# Side-chain replacements in a nanobody against a Eubacteriales nucleotidyltransferase

Target nucleotidyltransferase: MIYTVDEIRAIMSPIAAIHGVKRVSLFGSYARGEATEDSDVDLLIDRGAIRTAFQMGDLYEELSDALAKELDLVTTKGVGRQFRENIMRDEVLLWDSMDGSDRPTSPSAV

Starting nanobody, numbered sequentially along the chain: QVQLAETGGGLVQPGGARTLSCAASESISSMFMIGWYRQAPGKPRELVAEISSKGVRLYGDSLKGRFTISRDNAANTVNLQMNNLAPEDTALYYCNAKVRRGGEPYDYWGQGTQVTVSS

Structure prediction before any mutation:
């Protein structure tokens, strides 16, 4: 089973909204269109209103329940320029709580 | 009470690799999260990597790709594979387990294992 980006966004967005996540992006093989049946879903998360590790854990459990794939998450604490440049080349925005004008679109529409 | 025992620390050359292991006194499959934090002198303790009871892996910023967390349920250990180590990775590495008992959150910490990357 291989998700499309739009499927991941549709599953993840309401969960991100409920938990108060500021921003979620896809990276890795799914973002590059290179995912296989064994590929993990790689997410970059700006935690926003989430304050504790237990609150982050609640987010992880709900995402895991909703997605039938292994998840790798990376949080942002501050901007590492080289890390961001390497990921941002492939990064696909899934959810942004502050910018409702960045509504979900298919990768082919961009 | 959960007891955590770290092993695998020591001196390593820049560019080298090292695997840390954390043995737990209770089943790691029942833990809400288990993983690794580190603290360098004069810096706050920071997340390195952790894995949830459902297998979700979380990595600290800029550490994914170099560091990999996995768990071994048969050995009841959580392991941190560290690759391409640099002097900036020198720190005391702690195992941490987050457990919910009756809905209440509890943190447990090991005593730490030192990783030193020579400059």
């Amino acid at each position: 089973m291989i998700y499309t980006v739009d499927e991941i966004r549709a599953i993840m967005s309401p969960i991100a909204a409920i938990h108060g996540v500021k921003r979620v992006s896809l990276f890795g093989s799914y973002a590059r269109g290179e995912a296989t049946e064994d590929s993990d879903v790689d997410l970059l998360i700006d935690r926003g209103a989430i304050r504790t590790a237990f609150q982050m854990g609640d987010l992880y459990e709900e995402l895991s329940d909703a997605l039938a794939k292994e998840l790798d998450l990376v949080t942002t604490k501050g901007v590492g320029r080289q890390f961001r440049e390497n990921i941002m080349r492939d990064e696909v925005l899934l959810w942004d709580s502050m910018d409702g004008s960045d509504r979900p679109t298919s990768p082919s529409a961009v | 009470q959960v007891q955590l025992a770290e092993t695998g620390g020591g001196l390593v050359q820049p560019g080298g690799a090292r695997t840390l292991s954390c043995a737990a006194s209770e089943s790691i499959s029942s833990m809400f999260m288990i993983g690794w934090y580190r603290q360098a002198p004069g810096k706050p303790r920071e997340l390195v990597a952790e894995i949830s009871s459902k297998g979700v892996r979380l990595y600290g910023d800029s550490l994914k790709g170099r560091f990999t967390i996995s768990r071994d349920n048969a050995a009841n250990t959580v392991n941190l594979q560290m690759n391409n180590l640099a002097p900036e990775d020198t720190a005391l590495y702690y195992c941490n387990a987050k457990v919910r008992r009756g809905g209440e959150p509890y943190d447990y910490w090991g005593q730490g294992t030192q990783v030193t990357v020579s400059s």

All structures were computer models, and effects on binding were predicted from them, not measured.

## Step 1: leucine in place of Met33

The binder's Met33, in CDR1, lay against Ala53, Gly57 and Tyr60 on a target helix. Leucine was predicted to be beneficial, and this variant became the template, the best design so far and the basis for further replacements. Leu33 kept those contacts, while binder Glu50 gained a hydrogen bond to target Tyr60 and binder Ser52 met the same residue. The shorter side chain may have let its neighbours settle closer.

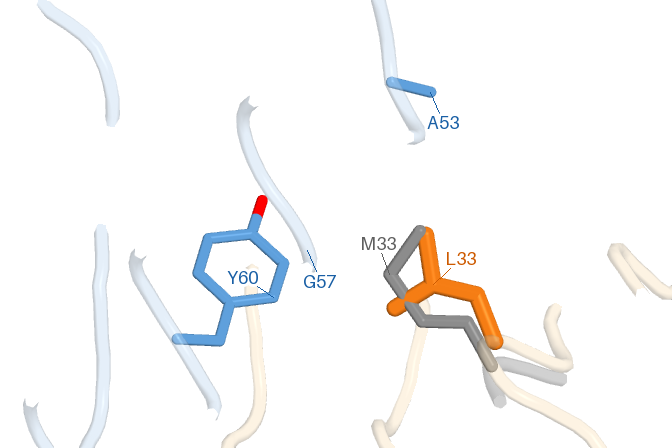
Leucine (orange) in place of Met33 (gray), with target Ala53, Gly57 and Tyr60 (blue). Here and below, any dashes link polar atoms that lie close in one sampled model; a bond that most other predictions lack is treated as absent in the text.

## Step 2: leucine in place of Val56

Val56 in CDR2 touched target Tyr60, Leu71 and Leu73. Computed binding went down sharply with leucine. Leu56 missed target Leu73, and binder Leu33 and Glu50 lost contacts with Tyr60, suggesting that the extra bulk fitted poorly.

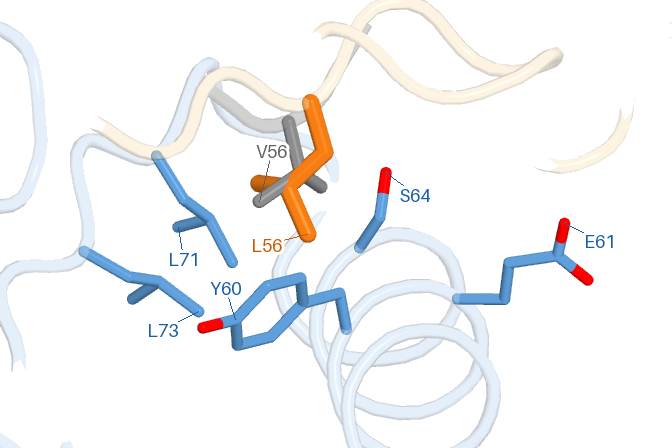
Leucine in place of Val56, with target Tyr60, Leu71 and Leu73.

## Step 3: glycine in place of Arg57

Arg57 in CDR2 formed salt bridges with target Asp40, Glu70 and Asp72, and its backbone paired with target strand residues Leu71 and Leu73. Glycine was predicted to be strongly deleterious. No reliable binding arrangement emerged, probably because glycine removed the charge pairing and loosened the backbone.

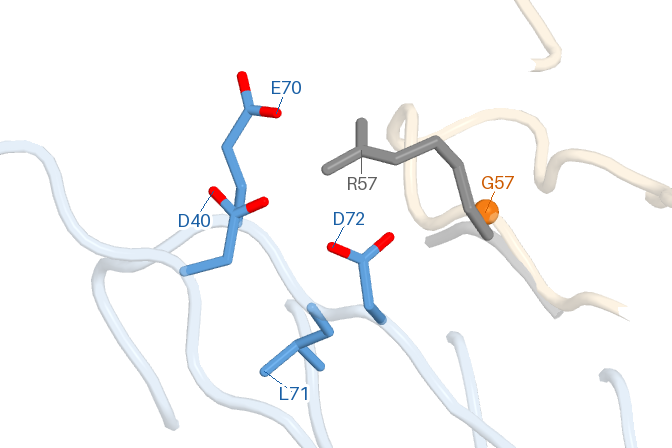
Glycine in place of Arg57, overlaid on the template's pose, with target Asp40, Glu70 and Asp72.

## Step 4: methionine in place of Ile34

Ile34 in CDR1 had no stable contact with the target. Methionine was predicted to improve binding greatly and entered the template. It made no stable contact either, so the interface did not explain the gain, though an effect on the nanobody's internal packing was possible.

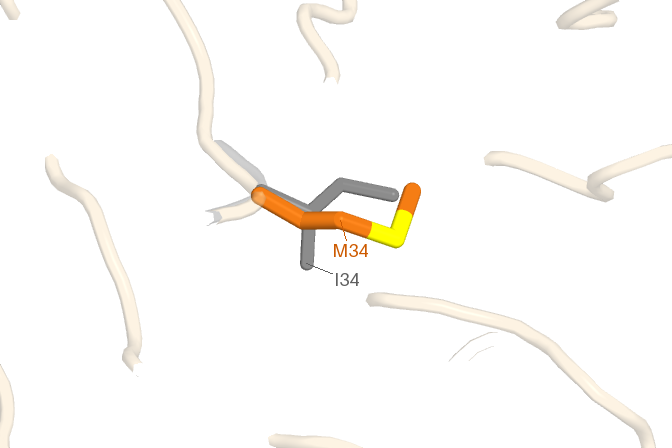
Methionine in place of Ile34, with no target residue near enough to show.

## Step 5: histidine, isoleucine and arginine in place of Phe32, Met34 and Lys98

Phe32 in CDR1 rested on target Phe54, Gly57 and Asp58, and Lys98 in CDR3 on Ala53 and Phe54. Binder Met34 had no partner. Computed binding went far down. Arg98 retained the lysine's contacts, but His32 kept only Gly57. Both the smaller, more polar ring and the reversal of step 4 may have contributed.

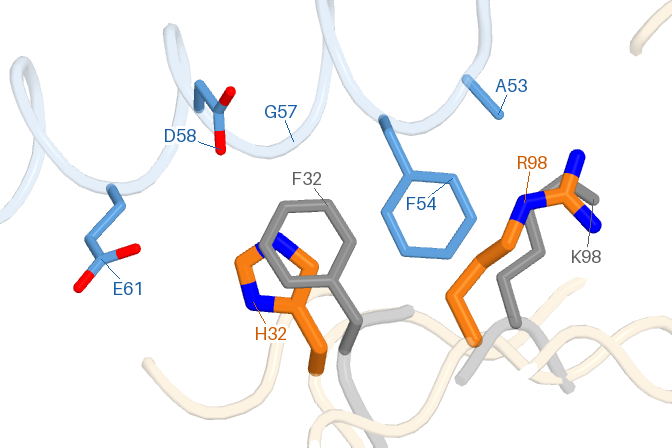
Histidine and arginine in place of Phe32 and Lys98, with target Ala53, Phe54, Gly57 and Asp58.

## Step 6: asparagine in place of Leu58

Leu58 in CDR2 nestled among target Tyr60, Leu73, Val74 and Thr75. The replacement was predicted to impair binding severely. Asn58 only grazed target Arg47 and Thr75, probably because a polar amide suited this largely hydrophobic patch poorly.

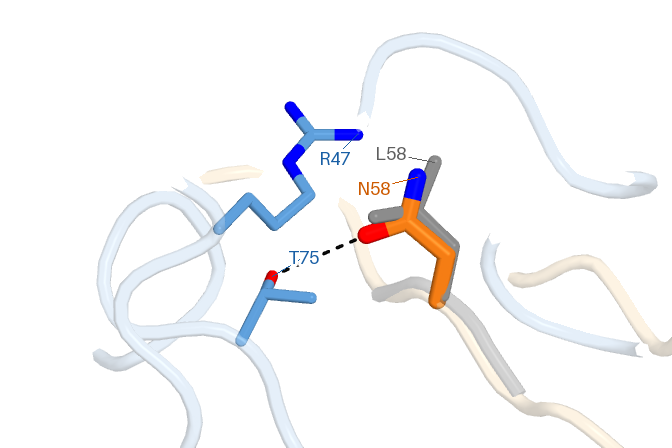
Asparagine in place of Leu58, with the template overlaid on the new pose beside target Arg47 and Thr75.

## Step 7: arginine, aspartate and glutamate in place of Ser53, Pro105 and Asp107

Pro105 in CDR3 touched target Phe54, while Ser53 in CDR2 and Asp107 in CDR3 had no consistent partners. Computed binding went up, and all three replacements joined the template. Arg53 formed a salt bridge with target Glu61, Asp105 stayed against Phe54, and Glu107 remained unengaged. The bridge was a plausible cause, but it was not tested alone.

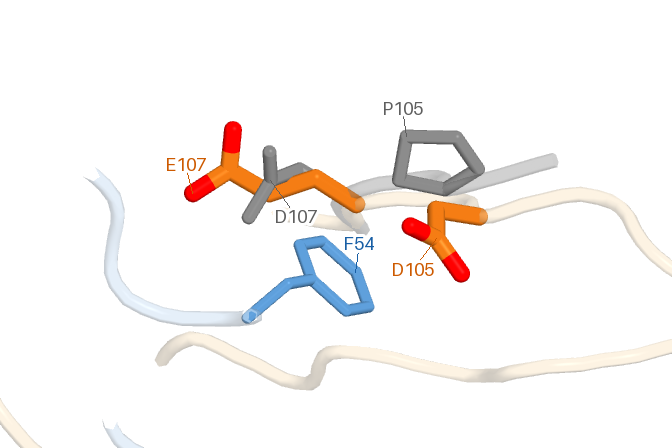
Aspartate and glutamate in place of Pro105 and Asp107, with target Phe54.

## Step 8: serine in place of Tyr59

Tyr59 in CDR2 shared a backbone hydrogen bond with target Leu73. Serine was predicted to be neutral and was not adopted. Binder Asp61 and Lys64 lost some contacts, but the backbone bond survived, which may explain why the ring was dispensable.

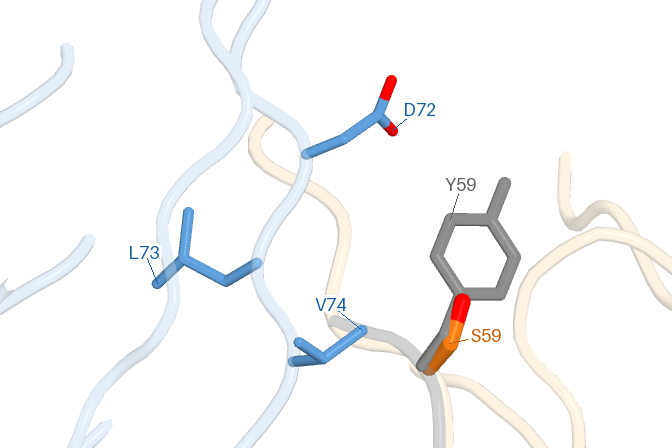
Serine in place of Tyr59, with target Asp72, Leu73 and Val74.

## Step 9: aspartate, tryptophan and lysine in place of Glu50, Arg57 and Tyr59

In CDR2, Glu50 bonded to target Tyr60, Arg57 held the acidic cluster, and both Arg57 and Tyr59 paired with the target strand. The combination was predicted to be highly deleterious. Those bonds all disappeared: Asp50 had no partner, Trp57 lay against target Met56, Tyr60 and Leu73, and Lys59 brushed Gly78. The new hydrophobic contacts apparently could not replace the polar network.

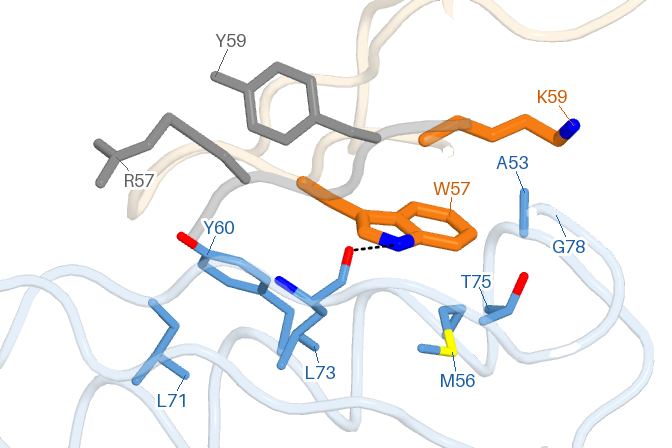
Tryptophan and lysine in place of Arg57 and Tyr59, with target Met56, Tyr60, Leu73 and Gly78.

## Step 10: proline, arginine and leucine in place of Val56, Lys98 and Val99

Binder Val56 contacted target Tyr60, Ser64, Leu71 and Leu73. In CDR3, Lys98 met target Ala53 and Phe54, and Val99 skimmed Phe54. Computed binding went down steeply. Pro56 retained only Tyr60, Arg98 traded Ala53 for a salt bridge with target Asp58, and Leu99 had no partner. Proline may have distorted CDR2, although its effect was not isolated.

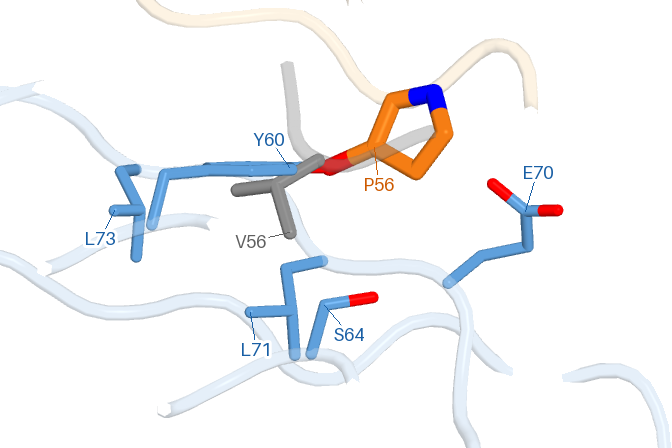
Proline in place of Val56, with target Tyr60, Ser64, Leu71 and Leu73.

## Step 11: isoleucine in place of Asp105

Asp105 in CDR3 leaned on target Phe54. Isoleucine was predicted to impair binding greatly. It still touched Phe54, but binder Lys98 no longer did, and binder Phe32 and Lys54 lost contacts with target Glu61. The branched side chain may have displaced its neighbours.

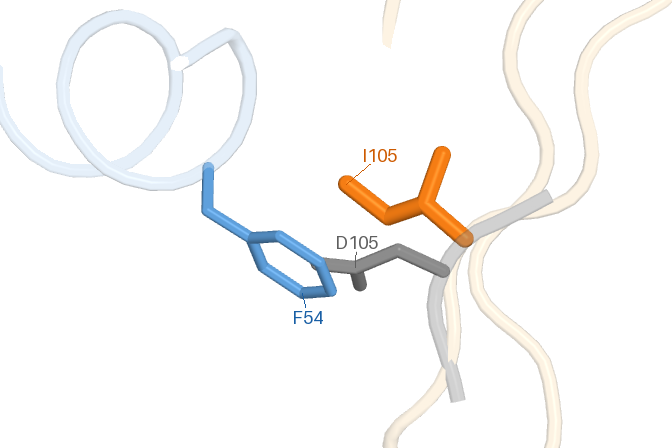
Isoleucine in place of Asp105, with target Phe54.

## Step 12: lysine in place of Glu50

Binder Glu50 lay against target Tyr60 and hydrogen-bonded to it. Lysine was predicted to be severely deleterious. The complex could not be modelled with confidence, perhaps because lysine was longer, oppositely charged and unable to accept a hydrogen bond from the tyrosine.

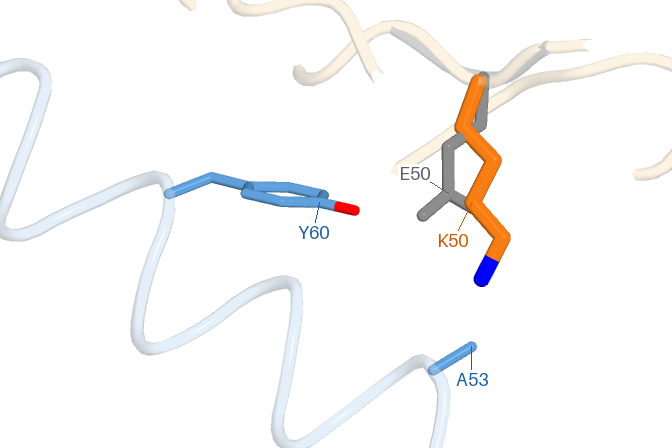
Lysine in place of Glu50, overlaid on the template's pose, with target Ala53 and Tyr60.

## Step 13: phenylalanine, leucine and isoleucine in place of Arg53, Gly55 and Tyr106

In CDR2, Arg53 paired with target Glu61, and Gly55 grazed Glu70 and Leu71. Tyr106 in CDR3 brushed target Phe54. Computed binding went down markedly. The new residues made only glancing contacts, and binder Leu58 lost target Thr75. The missing salt bridge was one likely contributor.

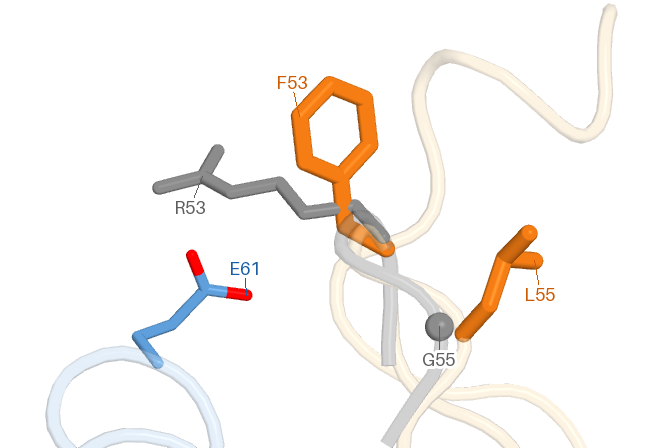
Phenylalanine and leucine in place of Arg53 and Gly55, with target Glu61.

## Step 14: aspartate in place of Arg100

Arg100 in CDR3 formed a salt bridge with target Asp58. Aspartate was predicted to impair binding drastically. The variant found no dependable placement, plausibly because an attraction had become a repulsion between acids.

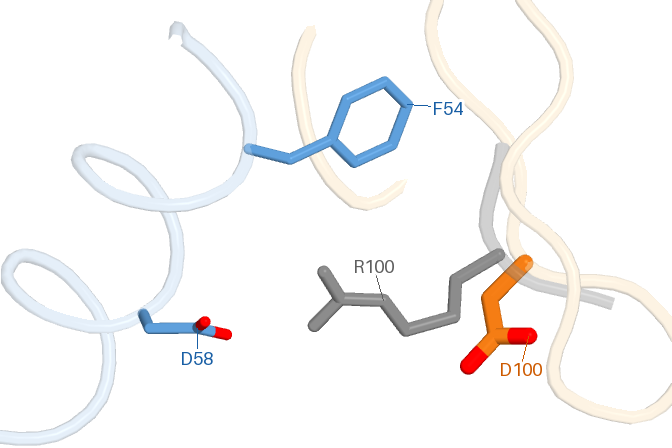
Aspartate in place of Arg100, overlaid on the template's pose, with target Phe54 and Asp58.

## Step 15: alanine, leucine and tyrosine in place of Arg57, Lys98 and Asp105

Binder Arg57 engaged the target's acidic cluster and strand, while binder Lys98 and Asp105 met target Phe54. This set was predicted to be strongly deleterious. The binder's position became uncertain, as in step 3, so losing Arg57 may have been sufficient.

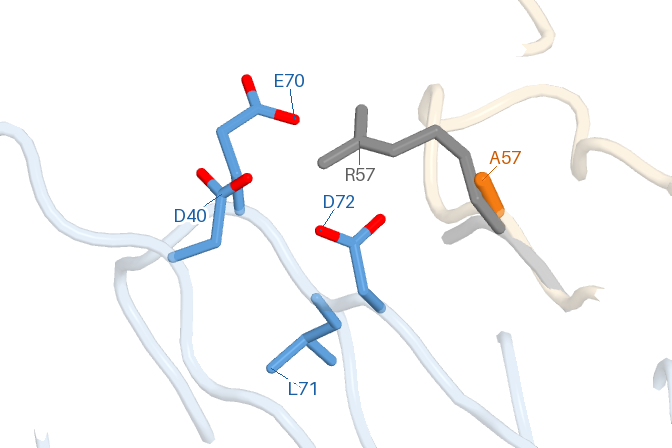
Alanine in place of Arg57, overlaid on the template's pose, with target Asp40, Glu70 and Asp72.

## Step 16: aspartate in place of Val99

Val99 in CDR3 scarcely reached target Phe54. Aspartate was predicted to be neutral, and the template kept valine. Asp99 was equally peripheral, which probably made its charge tolerable, and binder Arg53 added contact with target Glu61.

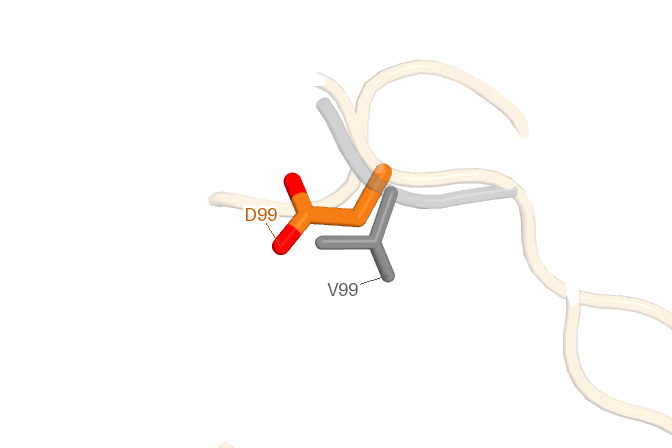
Aspartate in place of Val99, with no target residue near enough to show.

## Step 17: leucine, arginine and phenylalanine in place of Ser52, Leu58 and Tyr106

Binder Ser52 and Leu58 both touched target Tyr60, with Leu58 also covering Leu73, Val74 and Thr75. Binder Tyr106 skimmed target Phe54. Computed binding went down heavily. Leu52 additionally reached target Glu61, and Phe106 stayed marginal. Arg58 hydrogen-bonded to Tyr60 and Thr75 but lost Val74 and approached target Arg47. Charge repulsion and crowding around Tyr60 may have outweighed the new bonds.

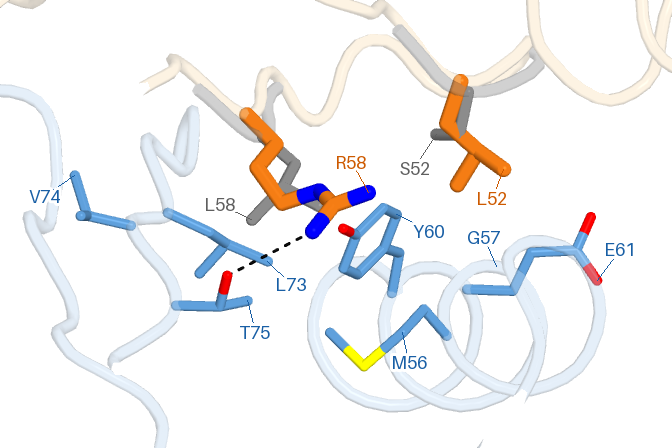
Arginine and leucine in place of Leu58 and Ser52, with target Tyr60, Glu61, Leu73, Val74 and Thr75.

## The resulting design

The best design was the template from step 7, carrying Leu33, Met34, Arg53, Asp105 and Glu107. Its predicted binding was far better than the starting nanobody's, and its interface was modelled confidently.

Final sequence: QVQLAETGGGLVQPGGARTLSCAASESISSMFLMGWYRQAPGKPRELVAEISRKGVRLYGDSLKGRFTISRDNAANTVNLQMNNLAPEDTALYYCNAKVRRGGEDYEYWGQGTQVTVSS

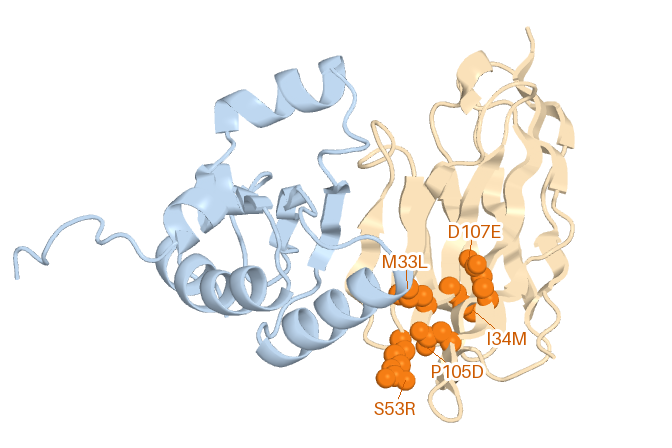
The final complex, with the target pale blue, the binder pale orange and the replaced side chains as orange spheres.

## What the predictions favored

The predictions favored positive binder residues opposite the target's acids: Arg57 at Asp40, Glu70 and Asp72, and Arg100 at Asp58. Binder Arg53 paired with target Glu61 but was only tested in combination. Binder Lys54 and Lys64 supplied further salt bridges and were never varied.

Around target Tyr60 and the adjoining strand, the models preferred closely fitting hydrophobic side chains, namely binder Leu33, Val56 and Leu58, with Glu50 as a hydrogen-bond acceptor. The binder's backbone at positions 57 and 59 paired with that strand, while its Phe32, Lys98 and Asp105 covered target Phe54. Methionine was favored at binder position 34 without direct contact, and positions 59 and 99 tolerated serine and aspartate, respectively.

The binder changes to avoid, by these predictions, were removing Arg57, reversing the charge at 50 or 100, putting a polar residue at 58, enlarging Val56 to leucine and placing isoleucine at 105.